User: The target is large ribosomal subunit protein uL5 from the Patescibacteria group. Its site mixes greasy side chains, exposed glycines and charged residues across several strands and loops. How does a binder cover such a surface while satisfying the polar groups it takes out of water?

Target: MSTSTSITKQRQKTAYQALAETFGYTSTMQGPRIVKVIVSSGVGKKRDKKQLELIENRLAKITGQKPSARAAKTSIAAFKVREGDTVGLQVTMRGARAYDFVDKLIHIALPRTRDFRGLKAGAIDDMGNFTIGLKDHTIFPETSDEDLKDVFGFAVTIVTTAKSKAEAEAFLRHLGMPLIVEASKK

Starting 90-residue minibinder: MFLYYSNKKGGDGEVTMFQFLLKDKEKFEKLVKEVLEILKGKDFDLAAFKEDDGDYLINAWVYDATEETKEKIRELAKKYNLISFAEFEQ

The predicted pose of the binder on its target:
Amino acid sequence: MSTSTSITKQRQKTAYQALAETFGYTSTMQGPRIVKVIVSSGVGKKRDKKQLELIENRLAKITGQKPSARAAKTSIAAFKVREGDTVGLQVTMRGARAYDFVDKLIHIALPRTRDFRGLKAGAIDDMGNFTIGLKDHTIFPETSDEDLKDVFGFAVTIVTTAKSKAEAEAFLRHLGMPLIVEASKK
Amino acid sequence: MFLYYSNKKGGDGEVTMFQFLLKDKEKFEKLVKEVLEILKGKDFDLAAFKEDDGDYLINAWVYDATEETKEKIRELAKKYNLISFAEFEQ
């Protein structure tokens, strides 16, 4: 019987030990952790209900979670809201689903990306969170056999407890994120 | 809580998505207003809401965003104590 322990969760557990000397941790609570992962996709200007359903279904396969579709209600009309319009989809993953998604991203989807050469550390914001845009949802195996004309992109944001860009970079490298070393380090 | 604004003008270009994640309700409400001020007259959609965990999320899709608009939003984000800020192009 397989123990479905996430590689990402296991590597997170050792992040304190791996990073303590570099960042001066004095407590295991200082070790960085993933808080949540947010996946977001816009529906674009020309919203086709069939296209929206396709994106919704594919995000659900990729994340294991049904996306939140946001439709306006007239009750907030003071903000010039249009009833019934869906403007985007988002999935927020926590706990095991977040770890499982990051596992797939690092070890399956990114290696399947055409001409993949690594990710720039610039994808890490000043608050220590990682954001990338993925142009092609079919790099995930759950959707890899789909028609290429139905390809859509989405953003992935990994929210962490890291306090700086440097700490987040070290943490993400420790998790296995394929970050390249930039020529001019800052 | 769920807030939605739209000003579609039928543009044909790229979509740039901005995402803001933050904890404080008062800062969330202020940030929504400031983003809307930057996007005044522009082609955009914005959805802002409270997540189940209590965090506040703002998603803005800006159609055919100029570099000036993108820079204004990036600079606005630096003024806030955000949990996360993201910019993504489709």

Model: It has to match both shape and chemistry, and each round tests that against the running best. All structures and mutation effects here are inferred from computation rather than measured.

User: Binder loop residue D53 forms salt bridges with target K36 and R94. Is D53->Y worth synthesizing for tighter binding?

Model: No, it is predicted to bind worse. No reliable pose emerges, but a neutral ring presumably cannot replace a carboxylate between two positive side chains.

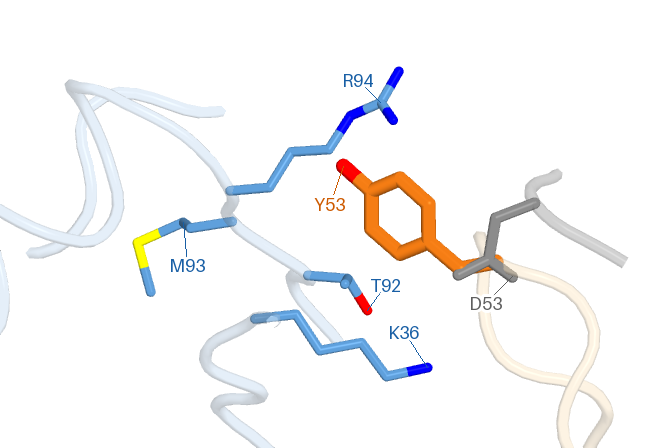
D53->Y near target K36, T92, M93 and R94, with the old side chain gray, the new one orange and target residues blue. The close-ups each come from a single predicted structure, whose polar contacts are dashed; only those that persist from model to model count as bonds in the text.

User: Nearby, binder E51 in strand 3 pairs with target K36 and hydrogen-bonds to T92. Should E51->T keep, gain or lose binding?

Model: It is expected to lose binding, and its placement is uncertain. Threonine is uncharged and probably too short to serve both partners. The start remains the running best.

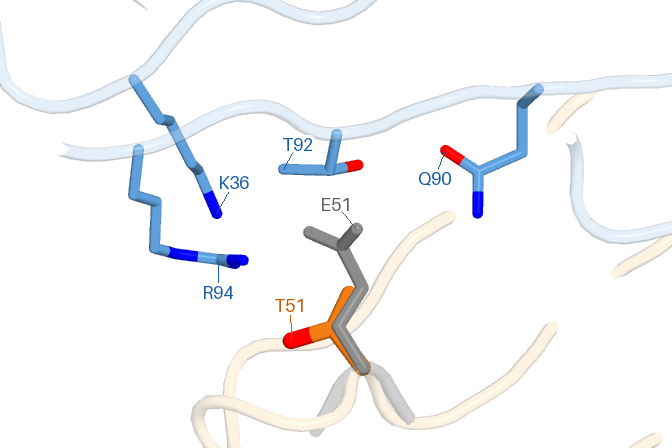
E51->T laid onto the earlier pose, with target K36, Q90, T92 and R94.

User: Binder F2 in strand 1 rests on target A71 and A72, while binder loop residue K8 grazes target K45 and R47. Would F2->V with K8->R bind any differently?

Model: Yes, more strongly in the prediction, so both carry forward. V2 lies against target S75, and R8 hydrogen-bonds to the backbone of target G44, despite the like charge of target R47 nearby. Either the smaller side chain or the new bond could help; this round cannot separate them.

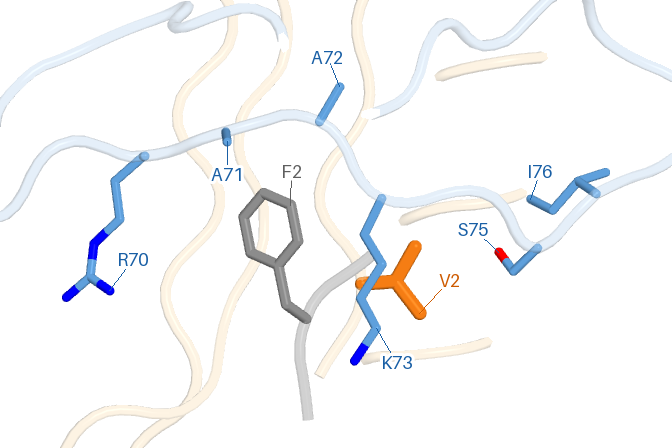
F2->V with target R70, A71, A72, K73, S75 and I76.

User: Binder S6 in strand 1 has no persistent contact, and D45 in strand 3 leans on target V87. Imagine S6->E with D45->W. How would affinity compare?

Model: Predicted affinity is lower, and both are dropped. Without a trustworthy pose, crowding by tryptophan or an awkwardly placed glutamate are only guesses.

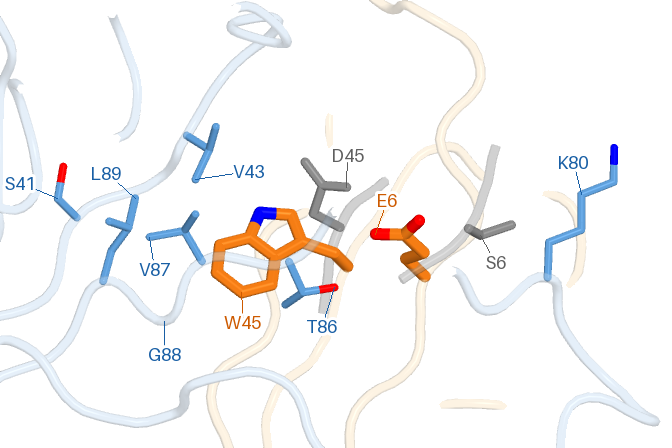
D45->W and S6->E with target S41, V43, K80, T86, V87, G88 and L89.

User: Binder K33 in helix 1 just brushes target F79. Your verdict on K33->L: tighter, looser or the same?

Model: About the same, as modelled, so K33 stays. Leucine finds no lasting contact, suggesting that this position contributes little.

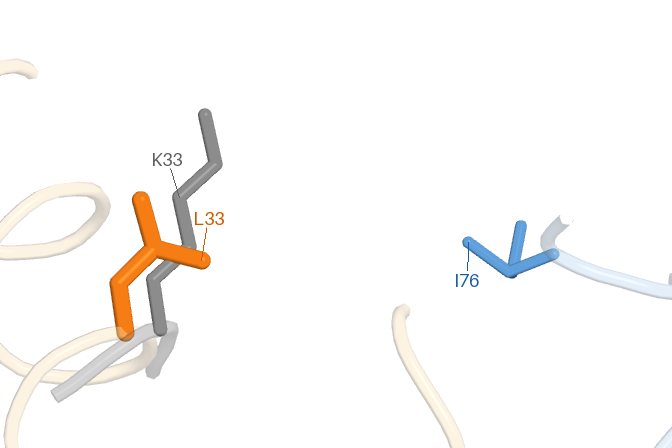
K33->L with target I76.

User: Binder L3 in strand 1 skims target V81, and binder D45 still meets target V87. Is L3->F with D45->I worth making?

Model: No, predicted binding is far worse, with no dependable pose. Both variants that make position 45 hydrophobic lose ground, which hints that aspartate suits it, but each carries a second mutation that could be responsible.

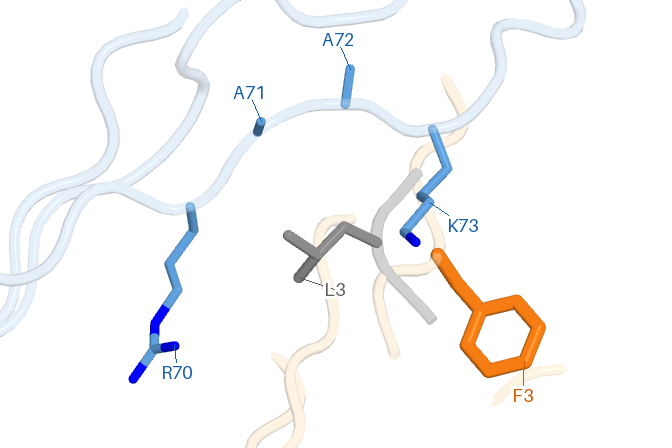
L3->F with target R70, A71, A72 and K73.

User: Binder Q19 in strand 2 hydrogen-bonds to target S40 and T157. Does Q19->L keep, gain or lose binding?

Model: It is expected to keep it, and is not adopted. Leucine only lightly touches target I38 and T157, and binder L57 loses contact with target Q90. The contacts do not explain the tolerance; perhaps glutamine's bonds barely repay the cost of shedding water.

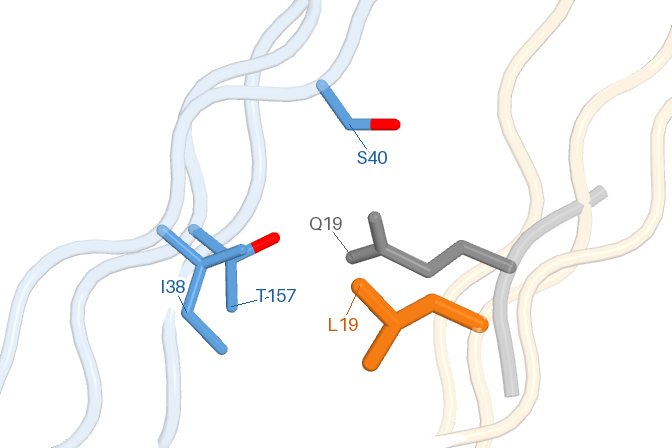
Q19->L with target I38, S40 and T157.

User: Binder F88 in strand 5 sits against target G133 and A155. Would F88->V change binding?

Model: Yes, it is predicted to bind far more strongly and joins the running best. Valine settles over target T131, I132 and G133. Binder M17 now reaches target A155, while binder W61 leaves target V87. A compact, beta-branched residue favors strand geometry and may let the surfaces fit more closely.

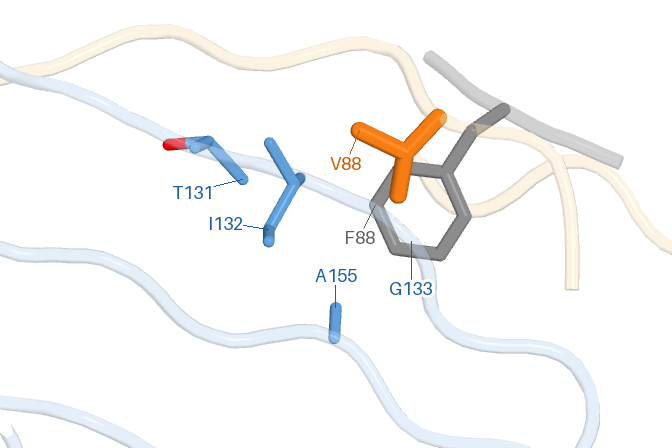
F88->V with target T131, I132, G133 and A155.

User: In the same binder strand, S84 hydrogen-bonds to target D125 and contacts N129. Imagine only S84->A differs. How does affinity compare?

Model: Computed affinity is far lower. Alanine holds neither contact, and the binder shifts. Its I83 and F85 lose backbone hydrogen bonds to target N129 and D125, and its A86 leaves target T131. New contacts from binder L57 to target I38 and binder I83 to target D125 evidently do not compensate. The hydroxyl seems to hold this strand in place.

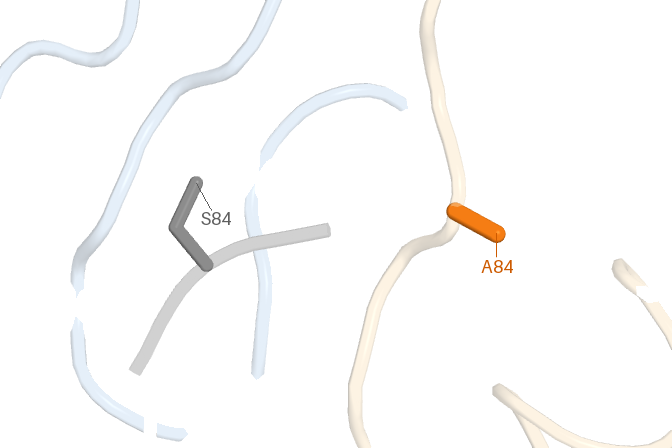
S84->A, with the old binder laid onto the new pose.

User: With binder S84 still bonded to target D125, is S84->F tighter, looser or the same?

Model: Far looser, by prediction. The ring finds no stable partner, the pose shifts, and binder F85 again loses its backbone bond to target D125, although binder L36 meets target F79. Small and large nonpolar replacements both fare badly, pointing to the hydroxyl rather than size. S84 stays.

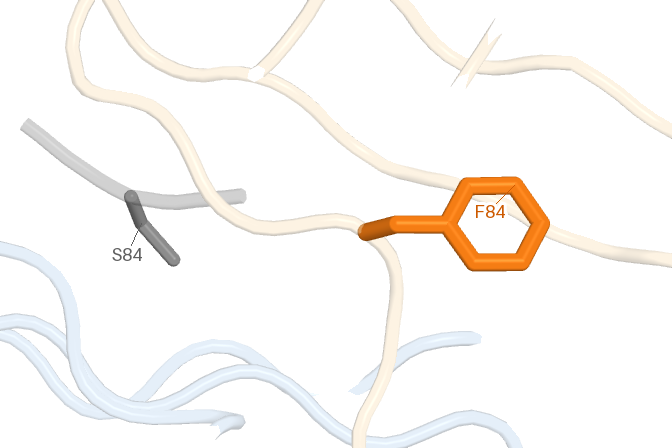
S84->F, with the old binder laid onto the new pose.

User: Binder S6 still lacks a regular partner, while I83 in strand 5 makes a backbone hydrogen bond to target N129. Is S6->V with I83->V worth synthesizing?

Model: Probably not; predicted binding is about unchanged, and neither is kept. V83 retains the bond, plausibly because it needs no particular side chain. Binder V6 and L36 pick up target V87 and F79, respectively, without evident benefit.

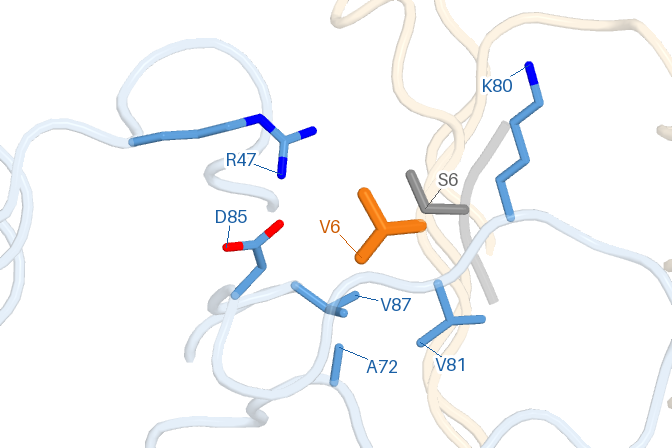
S6->V with target R47, A72, K80, V81, D85 and V87.

User: Binder E51 now has a salt bridge to target K36 and hydrogen bonds to Q90 and T92 on the target. Should E51->R keep, gain or lose binding?

Model: It is expected to lose a great deal, and no convincing pose emerges. Arginine would bring positive charge toward target K36 and R94. Together with the threonine result, this suggests that the position needs an acid.

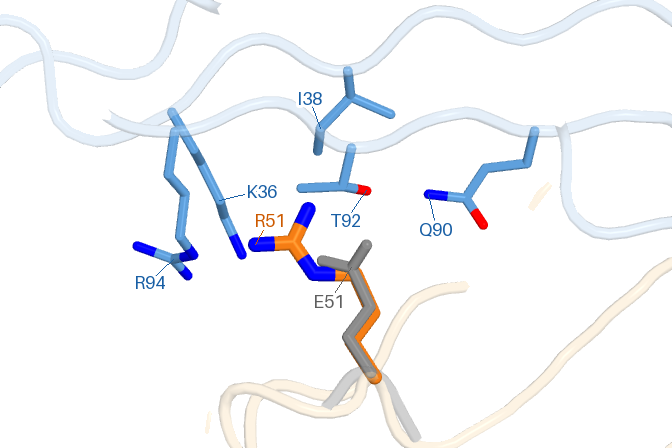
E51->R laid onto the earlier pose, with target K36, I38, Q90, T92 and R94.

User: Binder W61 in strand 4 covers target S41, G42 and G88. Would W61->Y bind differently?

Model: Yes, more strongly as modelled, and it carries forward. Tyrosine still covers target S41 and G42, while binder R8, A47 and L57 gain packing against target G44, R70 and I38, respectively. The smaller ring may let its neighbors settle closer.

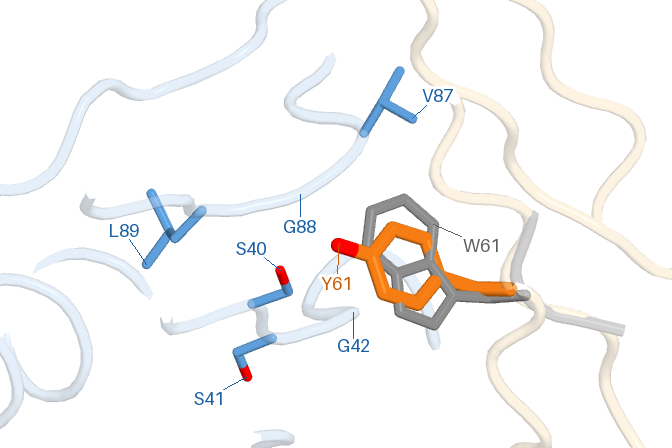
W61->Y with target S40, S41, G42, V87, G88 and L89.

User: Binder loop residue R8 lies against target G44 and hydrogen-bonds to its backbone. Imagine R8->V alone. What happens to affinity?

Model: Predicted affinity is comparable, so R8 remains. Valine rests against target K45 instead, suggesting that arginine's hydrogen bond is replaceable.

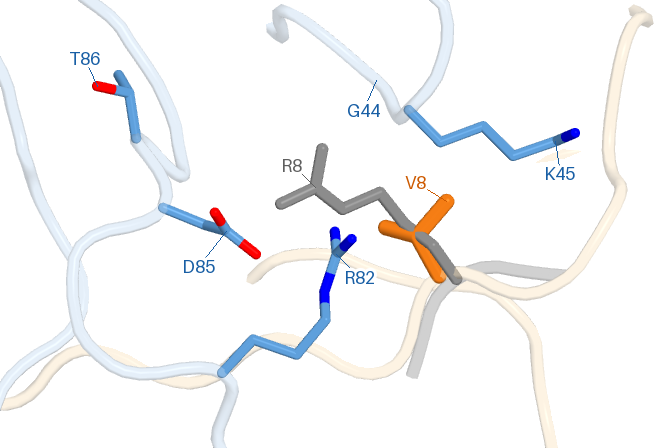
R8->V with target G44, K45, R82, D85 and T86.

User: Binder Y61 covers target S41 and G42. The binder's terminal Q90 hydrogen-bonds to the backbone of target S40 and G42 and touches S41, G153 and F154. Your verdict on Y61->W with Q90->L?

Model: About the same predicted binding, so neither is adopted. W61 regains target G88, and L90 lies against target G133, F154 and A155. Binder M17 adds target S40, while binder R8 loses its packing with target G44. Since tryptophan alone fares worse than tyrosine, leucine may offset it, but Q90->L is not tested by itself on the running best.

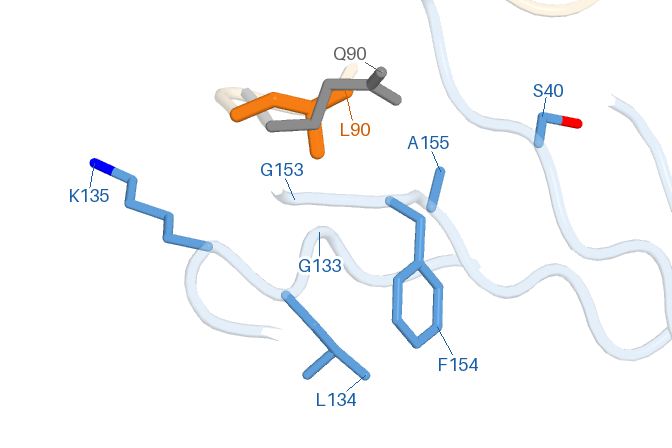
Q90->L with target S40, G133, L134, K135, G153, F154 and A155.

User: Which design is best overall?

Model: The one carrying F2->V, K8->R, W61->Y and F88->V, predicted to bind far better than the start, with a confidently modelled interface.

Its sequence: MVLYYSNRKGGDGEVTMFQFLLKDKEKFEKLVKEVLEILKGKDFDLAAFKEDDGDYLINAYVYDATEETKEKIRELAKKYNLISFAEVEQ

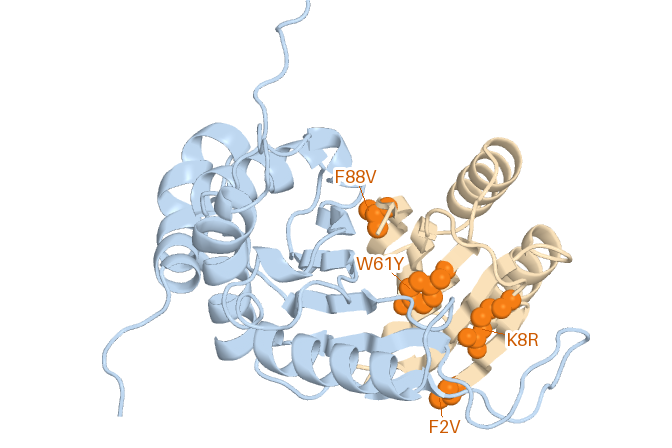
The final complex, with the target pale blue, the binder pale orange and side chains that differ from the start as orange spheres.

User: What does this target want from a binder?

Model: The predictions favor acids facing the basic patch of target K36 and R94: binder E51 and D53, accompanied by the untested D55. They favor serine at binder position 84, whose bond to target D125 appears to support the backbone bonds on either side. Where the target exposes glycines, they prefer moderate size: valine over phenylalanine at binder position 88, and tyrosine over tryptophan at 61.

Binder positions 8, 19 and 33 tolerate the aliphatic replacements tried, without gain. The predictions argue against removing the charge at 51 or 53, reversing it at 51, losing the hydroxyl at 84 and, less certainly, putting a bulky hydrophobic residue at 45.